# Mutating a minibinder against a Methanosphaera deoxynucleoside kinase

The target was a deoxynucleoside kinase from Methanosphaera, a member of an enzyme family that phosphorylates the nucleoside precursors of DNA. The site lay toward the C-terminal end of the sequence used, where a pair of short strands, including Phe116, Trp156 and Tyr157, sat among helices and loops.

Target sequence: MLKKKLYIVIEGCDGAGKTTMAKKIAQKLNFKYGIQCMCTNEPHTKIKQSKNNIEDIKQYAKDRLKWQQNIQTKAEIIIQDRSLYSSYVNNVQTPAEKEAWHYYNKHVIKPDIVIFLNTRPKVCVEHDMKKNDAHTLEEIKLQQRKYLEILPPSTWYMNNNTKHERGYIVDMIVDKYNQYLYMQER

The starting design was a helical minibinder of 65 residues that laid its first helix across this site.

Starting binder: MKKKTPKEKARDYVKSLYNIAKGKKEFLEGLIESFPGEGEAKYKKMIKELEKRMKELKELYDALA

The predicted pose of the binder on its target:
Amino acid sequence: MLKKKLYIVIEGCDGAGKTTMAKKIAQKLNFKYGIQCMCTNEPHTKIKQSKNNIEDIKQYAKDRLKWQQNIQTKAEIIIQDRSLYSSYVNNVQTPAEKEAWHYYNKHVIKPDIVIFLNTRPKVCVEHDMKKNDAHTLEEIKLQQRKYLEILPPSTWYMNNNTKHERGYIVDMIVDKYNQYLYMQER
Amino acid sequence: MKKKTPKEKARDYVKSLYNIAKGKKEFLEGLIESFPGEGEAKYKKMIKELEKRMKELKELYDALA
């Protein structure tokens, strides 16, 4: 492997603005910094929901692992909307489901950076209502608590999806990417 | 094109770390609000640690002026 790619995921409750955040970060990296950056999302293929959370965990993990098989050839920086952490939040409720999540995701390539959009639950509900699959306020609150259970301690939490705050995040991403390039040249 | 000095870059980075810590603090405050009495002592301890970190980062930010 000649060069490590920077693998970044955007997480947040449904309606938090993950897709917009991912696109805007990728746009700035490409246009202002000239770094080859792709914006993508999970699932990478169409997956039909089932009545069984463990089966869903398995199918999303298979999709994730298949997509990651050639991750080295995709881009210098990957900004991905949702990850294995979304699978945990959406499908893990019981100890058996937690064990399944760990089992099926044990060989998943973990993100180098996790960014969590801390959008207020009421705002998430308002944004989510524009989609036919709206969540209740209580469901969004439960998602937030589930995220604390599973997100890495090093997660970057951000309150707003503003140009100013995105600027700081992008600068930190560029610093991290340059550190990888420097270490590879040694 | 603006070329920032190492000191200016360090100052911007410190501000970014402050904002990220503030973000996690607000996230934990939201959990306390959403789930009163459920895990509140743990979240409050984490918030105190973040507030200490934020104070240290603000002092460093001001020193890099």
């Amino acid at each position: 492997m000649l060069k490590k790619k920077l693998y970044i995921v955007i997480e947040g409750c449904d309606g938090a603005g993950k897709t917009t955040m991912a696109k805007k970060i990728a746009q700035k990296l490409n246009f202002k910094y000239g770094i080859q950056c792709m914006c993508t999302n999970e699932p990478h293929t169409k997956i039909k929901q089932s009545k069984n959370n463990i089966e869903d965990i398995k199918q999303y993990a298979k999709d994730r692992l298949k997509w990651q098989q050639n991750i080295q050839t995709k881009a210098e920086i990957i900004i991905q909307d949702r990850s294995l952490y979304s699978s945990y939040v959406n499908n893990v409720q019981t100890p058996a489901e937690k064990e399944a999540w760990h089992y099926y995701n044990k060989h998943v390539i973990k993100p180098d950076i996790v960014i969590f959009l801390n959008t207020r639950p009421k705002v998430c509900v308002e944004h989510d209502m524009k989609k036919n699959d709206a969540h209740t306020l209580e469901e969004i609150k439960l998602q937030q608590r589930k995220y604390l259970e599973i997100l890495p301690p090093s997660t970057w939490y951000m309150n707003n999806n503003t140009k100013h705050e995105r600027g700081y995040i992008v600068d930190m991403i560029v610093d991290k990417y340059n550190q990888y390039l420097y270490m590879q040249e040694r | 094109m603006k070329k920032k000095t190492p000191k200016e870059k360090a100052r911007d980075y410190v501000k970014s770390l402050y904002n990220i810590a503030k973000g996690k603090k607000e996230f934990l405050e939201g959990l306390i609000e959403s789930f009163p009495g459920e895990g509140e002592a743990k979240y409050k301890k984490m918030i105190k640690e973040l507030e200490k970190r934020m104070k240290e980062l603000k002092e460093l930010y001001d020193a890099l002026a």

All structures and changes in binding described here were predicted by a computational model, and none was measured. Each trial mutated the current lead, the best design up to that point, and was compared with it. Residues numbered up to 65 belong to the binder, and those above 100 to the target.

## Trial 1: lysine 15 to phenylalanine, phenylalanine 27 to serine

Changing lysine 15 to phenylalanine and phenylalanine 27 to serine, both in the first helix, was predicted to be deleterious. Phe15 still lay against the target's Tyr168 but could not make the lysine's hydrogen bond to it. Phe27 had nestled among Phe116, Asn118, Gln144, Leu148 and Tyr157, whereas the small, polar serine only touched Leu148 and hydrogen-bonded to Asn118.

Elsewhere, Glu26 stopped resting against Asn159, and Tyr43 lost touch with Leu148. Reduced nonpolar packing was a plausible cause, though the paired mutations could not be judged separately.

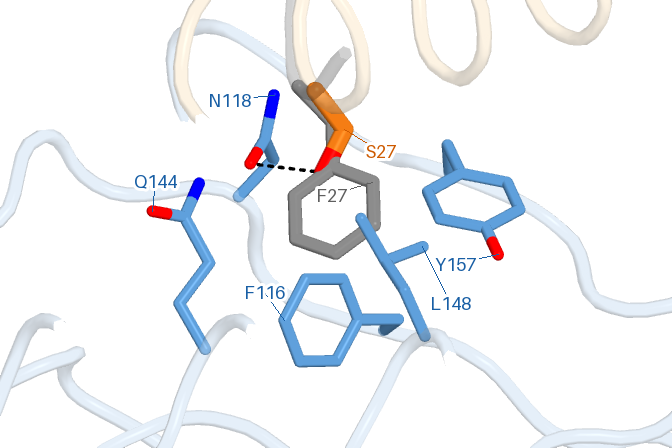
Phenylalanine 27 to serine among Phe116, Asn118, Gln144, Leu148 and Tyr157, with the old side chain gray, the new one orange and target residues blue. These views use one predicted model apiece and draw its polar contacts as dashes; some don't hold up in repeat predictions, and the text doesn't count them.

## Trial 2: phenylalanine 27 to valine

With phenylalanine 27 changed to valine, predicted binding was essentially unchanged. Valine gave up Gln144 and Leu148 but stayed against Phe116, Asn118 and Tyr157. A compact hydrophobic group that reached the target's aromatic rings was apparently enough. The starting design remained the current lead.

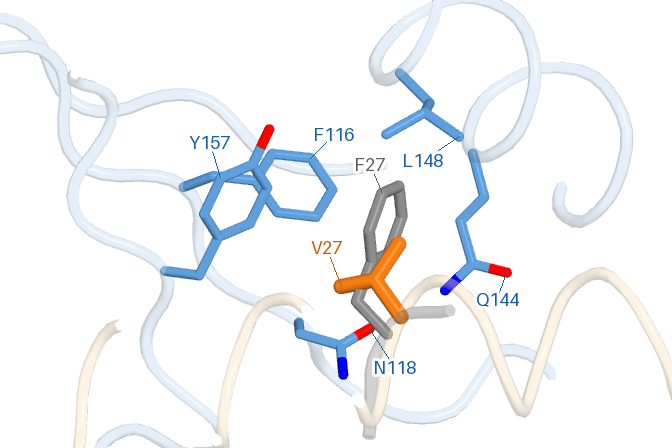
Phenylalanine 27 to valine, shown with Phe116, Asn118, Gln144, Leu148 and Tyr157.

## Trial 3: serine 34 to aspartate

The modelled interaction got stronger when serine 34, at the end of the first helix, became aspartate. Serine had simply rested against Lys141. Aspartate kept that contact and added a salt bridge to Arg120, so its negative charge probably suited this basic corner of the target. The design became the current lead.

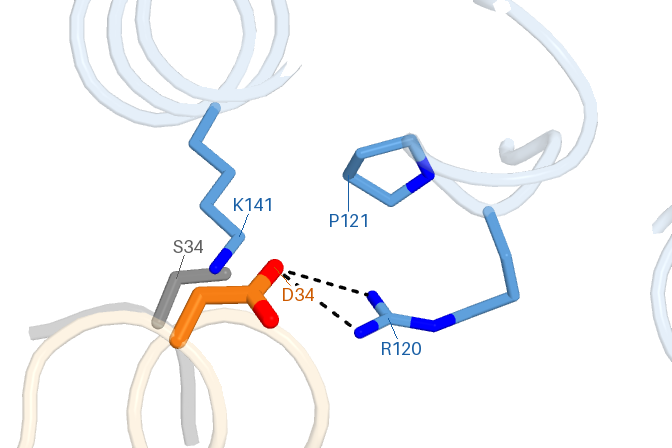
Serine 34 to aspartate beside Arg120, Pro121 and Lys141.

## Trial 4: leucine 28 to lysine

Mutating leucine 28 to lysine ranked far worse. This first-helix leucine had sat against the target's Leu148, which the lysine only grazed. A new hydrogen bond from Lys24 to the backbone of Pro153 did not compensate. The likely problem was a charge placed where two nonpolar side chains had met.

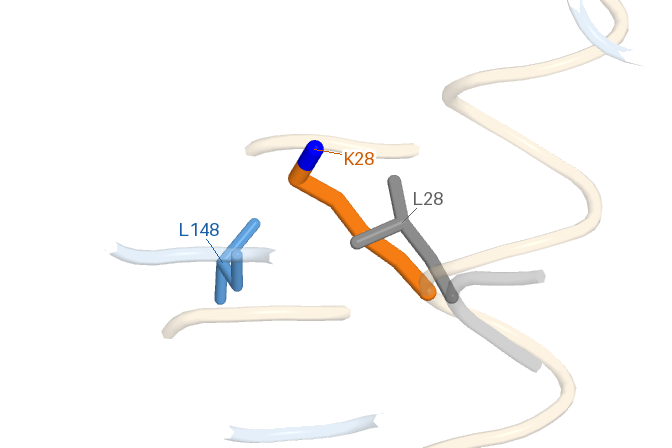
Leucine 28 to lysine next to Leu148.

## Trial 5: lysine 15 to tyrosine

Lysine 15 to tyrosine was predicted to be neutral. In the current lead's model, unlike the starting one, Lys15 had no consistent contact with the target. Tyrosine lay against Tyr168 and hydrogen-bonded to His164, but these additions brought no clear gain, and the lysine stayed.

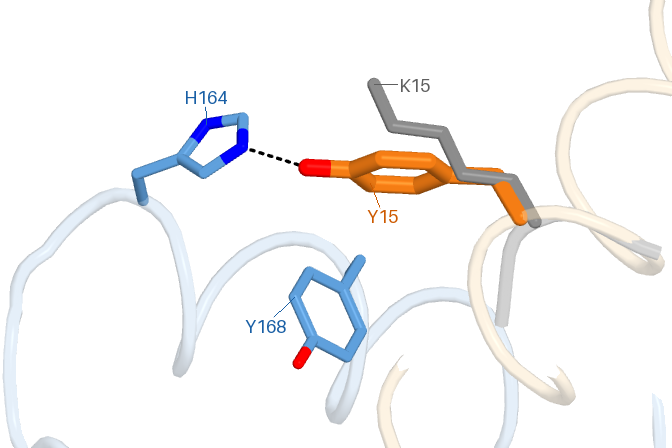
Lysine 15 to tyrosine with His164 and Tyr168.

## Trial 6: leucine 28 to aspartate

Predicted binding was reduced when leucine 28 became aspartate. The short, acidic side chain hardly reached Leu148, the leucine's partner. With both a positive and a negative replacement faring badly, the position seemed to need hydrophobic character.

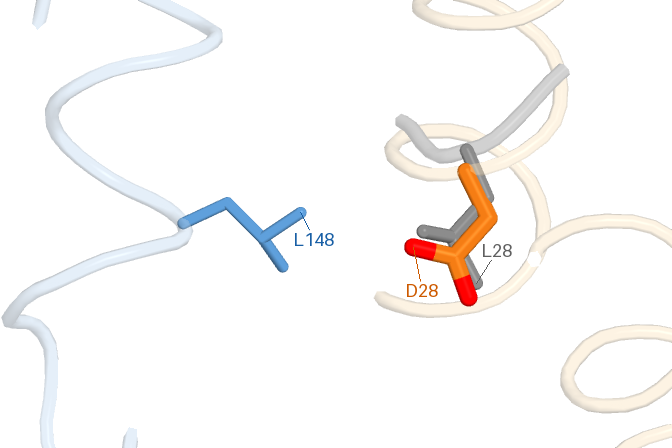
Leucine 28 to aspartate next to Leu148.

## Trial 7: asparagine 19 to methionine, phenylalanine 35 to tryptophan

A design combining asparagine 19 to methionine with phenylalanine 35 to tryptophan ranked worse. Asn19, in the first helix, had leaned on Tyr168, while methionine left that ring and only brushed Tyr157. In the loop after the helix, Trp35 met the same residues as the phenylalanine: Lys141, Leu142 and Arg145. Lys15 also regained its hydrogen bond to Tyr168.

Either the lost packing at position 19 or the bulkier ring at position 35 might have been responsible.

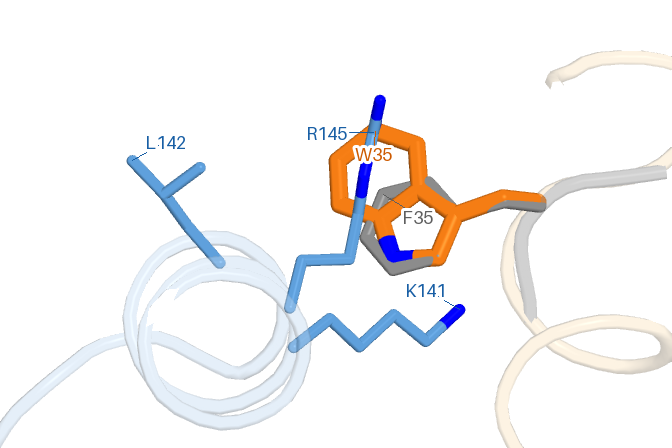
Phenylalanine 35 to tryptophan against Lys141, Leu142 and Arg145.

## Trial 8: lysine 24 to valine

Lysine 24 to valine was predicted to be strongly deleterious. From the middle of the first helix, the lysine had lain against Tyr157. The mutant could not be placed on the target with confidence, so its contacts offered no explanation. Possibly the short, branched valine could not replace lysine's long hydrocarbon stem, or it suited the helix less well.

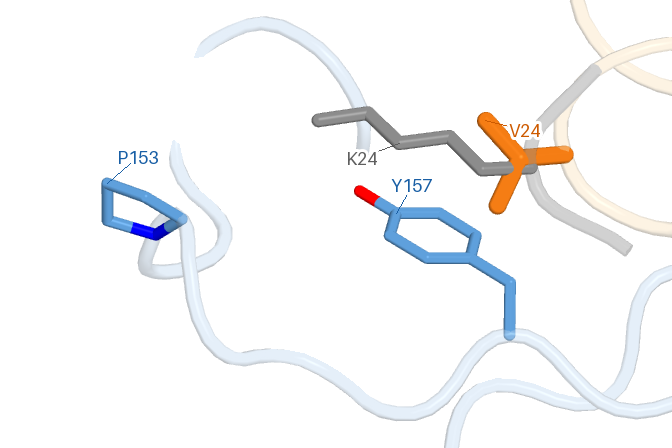
Lysine 24 to valine near Pro153 and Tyr157.

## Trial 9: isoleucine 20 to aspartate, glycine 23 to tryptophan

The modelled interaction got much weaker with isoleucine 20 changed to aspartate and glycine 23 to tryptophan. Ile20 had spanned Trp156 and Met172. Aspartate kept Trp156, lost Met172 and hydrogen-bonded to the backbone of Tyr157. Gly23 had only skimmed Asn118 and Tyr157, whereas tryptophan spread over Tyr157, Met158, Asn159 and Glu165.

More contact did not mean a better design. A charge beside hydrophobic residues could have been costly, as could a large ring where the helix ran close to the target.

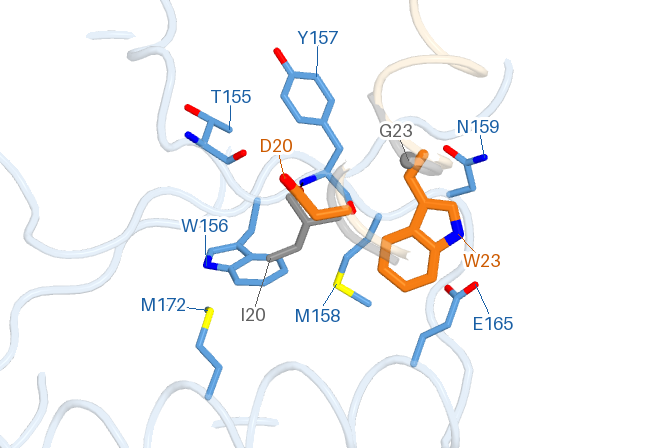
Isoleucine 20 to aspartate and glycine 23 to tryptophan, with target residues including Trp156, Tyr157, Met158, Asn159, Glu165 and Met172.

## Trial 10: isoleucine 20 to serine

Isoleucine 20 to serine left predicted binding about the same. Like aspartate, serine kept Trp156, dropped Met172 and hydrogen-bonded to the Tyr157 backbone. Ser16 gained contact with Trp156, while Asn19 lost Tyr168.

Losing the isoleucine's reach to Met172 was therefore tolerable, suggesting that the previous result owed more to the aspartate's charge, the tryptophan or both. Ile20 was retained.

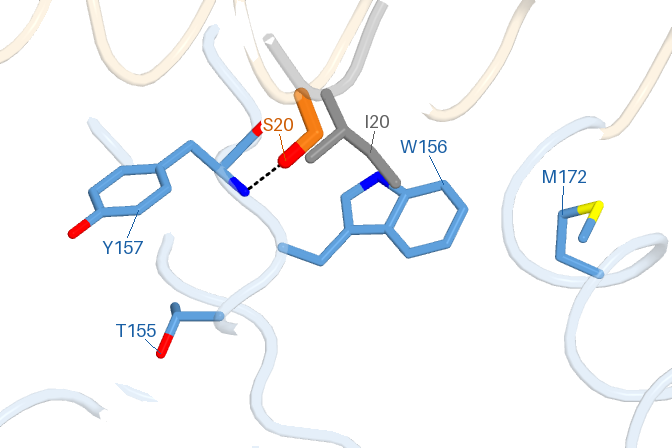
Isoleucine 20 to serine with Thr155, Trp156, Tyr157 and Met172.

## Trial 11: glutamate 38 to tyrosine

Changing glutamate 38 to tyrosine, in the loop between the helices, was predicted to be neutral. The glutamate's salt bridge with Arg145 gave way to tyrosine packing against the same residue. Arginine can partner both acids and aromatic rings, which may have made this an even trade. The current lead kept glutamate.

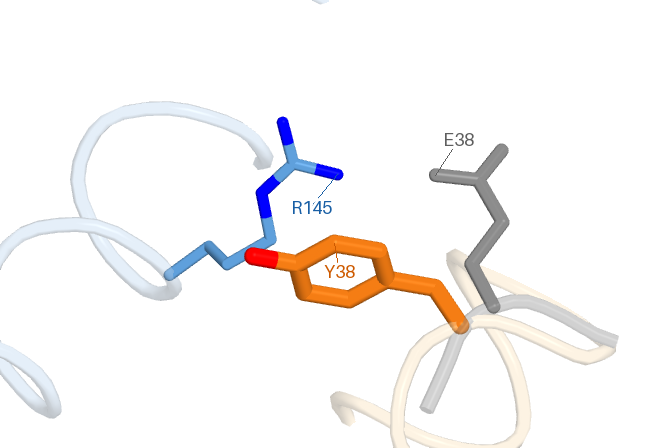
Glutamate 38 to tyrosine beside Arg145.

## Trial 12: methionine 46 to leucine

Methionine 46 to leucine, in the second helix, ranked about level with the current lead and was not kept. Methionine had made only glancing contact with Leu148, and leucine had no lasting contact with the target. There was probably little at the interface to lose.

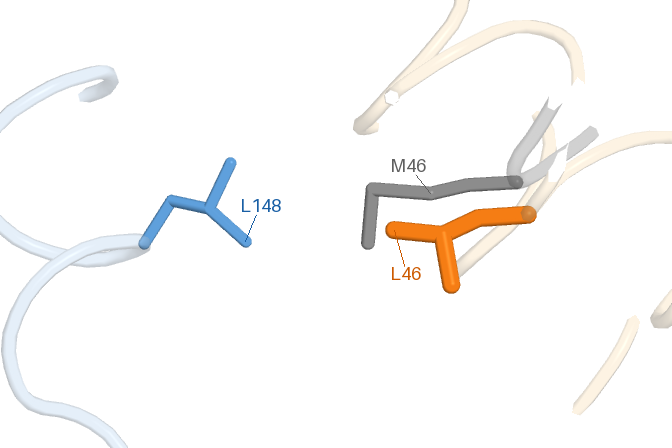
Methionine 46 to leucine near Leu148.

## Trial 13: phenylalanine 27 to valine

Phenylalanine 27 to valine, now tried on the design carrying Asp34, improved predicted binding. Valine gave up Leu148 but held Phe116, Asn118, Tyr157 and, this time, Gln144. Both the Gly23 backbone and Glu26 gained hydrogen bonds to Asn118.

The smaller side chain may have let the helix settle closer to Asn118. Since the same mutation had been neutral in the starting design, its benefit appeared to depend on context. This design became the current lead.

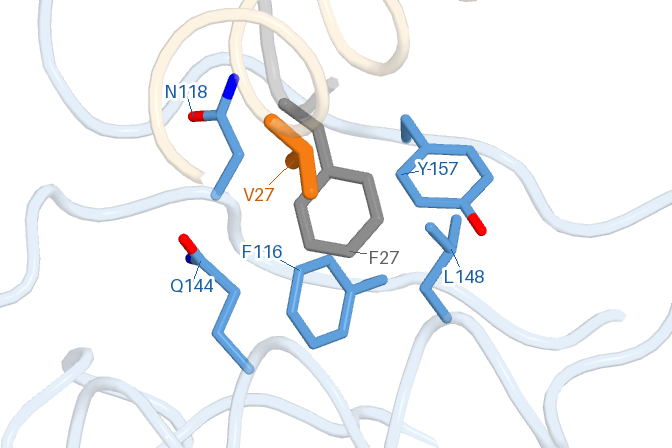
Phenylalanine 27 to valine in the Asp34 design, with Phe116, Asn118, Gln144, Leu148 and Tyr157.

## Trial 14: leucine 28 to arginine

Replacing leucine 28 with arginine made the modelled interaction far weaker. Arginine still lay against Leu148, but contacts shifted along the helix. Asn19 lost Tyr168, Ile20 lost Met172, and the Gly23 hydrogen bond to Asn118 disappeared. New hydrogen bonds joined the Asn19 backbone to Asn159, and Lys24 to the Pro153 backbone.

Merely reaching Leu148 was evidently not enough. All the replacements tried here pointed to a position that tolerated charge poorly.

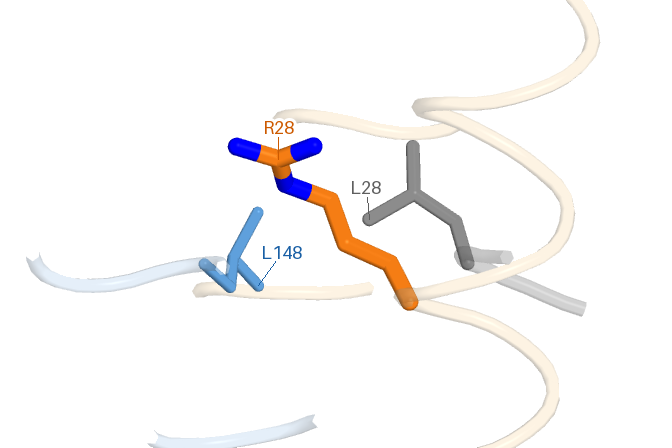
Leucine 28 to arginine next to Leu148.

## Trial 15: tyrosine 13 to serine, aspartate 34 to lysine

Together, tyrosine 13 to serine and aspartate 34 to lysine ranked far worse. In the current lead, Tyr13 rested on Met172 from early in the first helix, and Asp34 now formed its salt bridge with Lys141. The model found no reliable placement for the double mutant. Removing an aromatic contact and putting a positive charge near Lys141 were both plausible causes, and neither was tested alone.

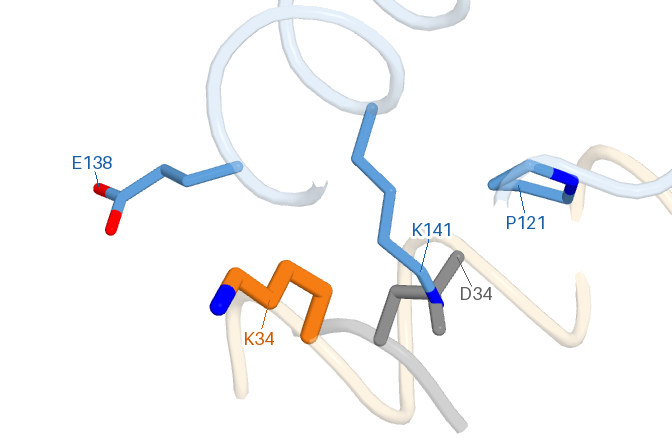
Aspartate 34 to lysine with Pro121, Glu138 and Lys141.

## Trial 16: aspartate 12 to serine

Predicted binding was unchanged by aspartate 12 to serine. Neither side chain engaged the target consistently from this spot early in the first helix, which fitted the neutral result. Asp12 stayed.

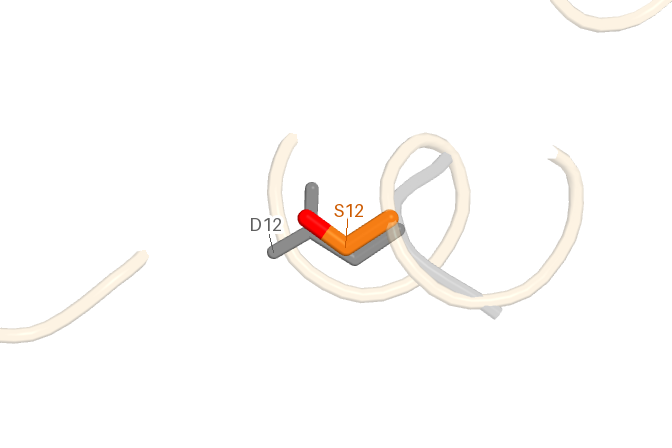
Aspartate 12 to serine, with no target residue near enough to be drawn.

## Trial 17: serine 16 to glycine, asparagine 19 to leucine

Serine 16 to glycine with asparagine 19 to leucine was predicted to be beneficial. Ser16 had pressed against Tyr168 and Met172, which glycine only brushed. Leu19 kept the asparagine's contact with Tyr168 and extended to Glu165. Lys4 gained a salt bridge to Asp171, and Asp12 came against Tyr168, although this also put it near the like-charged Asp171.

Glycine may have made room while leucine gave the tyrosine ring a better nonpolar partner, but neither could be credited alone. Both were carried into the new current lead.

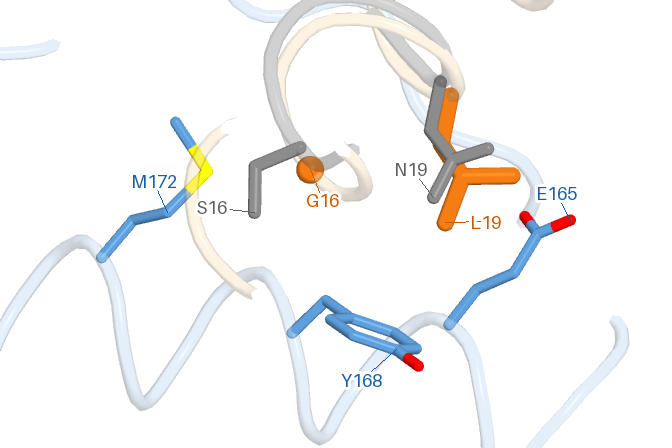
Serine 16 to glycine and asparagine 19 to leucine with Glu165, Tyr168 and Met172.

## Trial 18: phenylalanine 35 to aspartate

The modelled interaction got weaker when phenylalanine 35 became aspartate. The ring had covered Lys141, Leu142 and Arg145, whereas aspartate offered only a salt bridge to Arg145. Leu31 also lost Gln144 and Leu148, and the bridge from Asp34 to Lys141 broke. Despite the positive charges around it, this spot seemed better served by a ring that could lie on Leu142 and the basic residues' hydrocarbon stems.

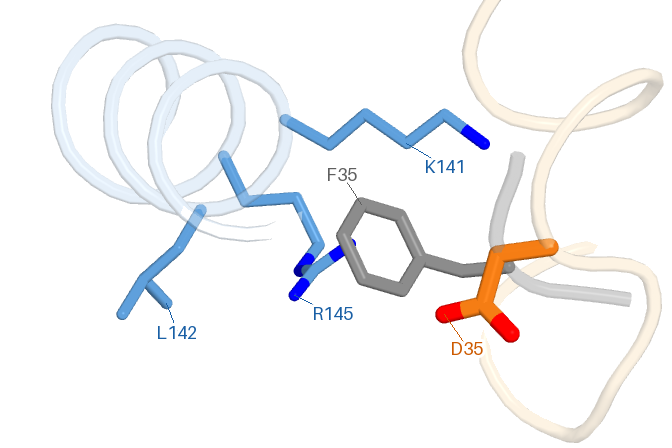
Phenylalanine 35 to aspartate against Lys141, Leu142 and Arg145.

## The final design

The best design came from trial 17 and carried Gly16, Leu19, Val27 and Asp34. It ranked far better than the starting design, and its interface was predicted with confidence.

Final binder: MKKKTPKEKARDYVKGLYLIAKGKKEVLEGLIEDFPGEGEAKYKKMIKELEKRMKELKELYDALA

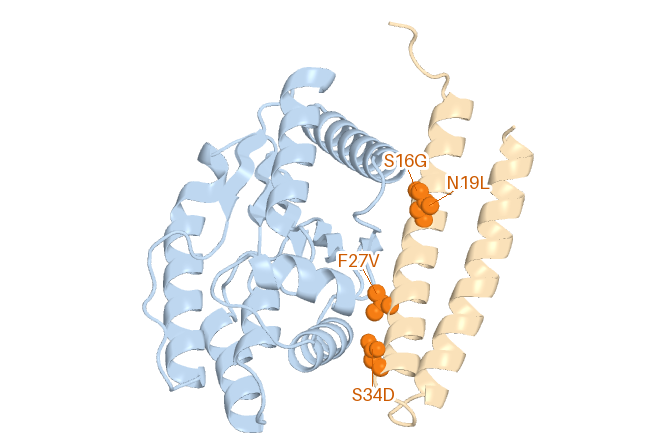
The final complex, with the target pale blue, the binder pale orange and the side chains that differ from the start as orange spheres.

## What this target wants from a binder

The predictions favored a helix with a largely nonpolar face. At its center, they preferred a compact valine at position 27 against Phe116 and Tyr157, with leucines at 28 and 31 against Leu148. They also favored keeping Lys24 along Tyr157, while Gly23 and Glu26 hydrogen-bonded to Asn118.

Toward the binder's N-terminus, the favored pairing was Gly16 with Leu19, beside Tyr168. Tyr13, Leu17 and Ile20 covered Met172, though position 20 also accepted serine. At the other end of the helix, the predictions favored an acid at 34, near Arg120 and Lys141, and phenylalanine at 35 over Leu142. Positions 12, 15, 38 and 46 each tolerated a single substitution.

The clearest things to avoid were a charge at 28, valine at 24 and aspartate at 35. Serine at 13 or 27, phenylalanine at 15, methionine at 19, aspartate at 20, tryptophan at 23 or 35 and lysine at 34 were suspect, but were seen only in pairs. Overall, the predictions favored snug hydrophobic packing in the middle of the site and complementary charges at its edges.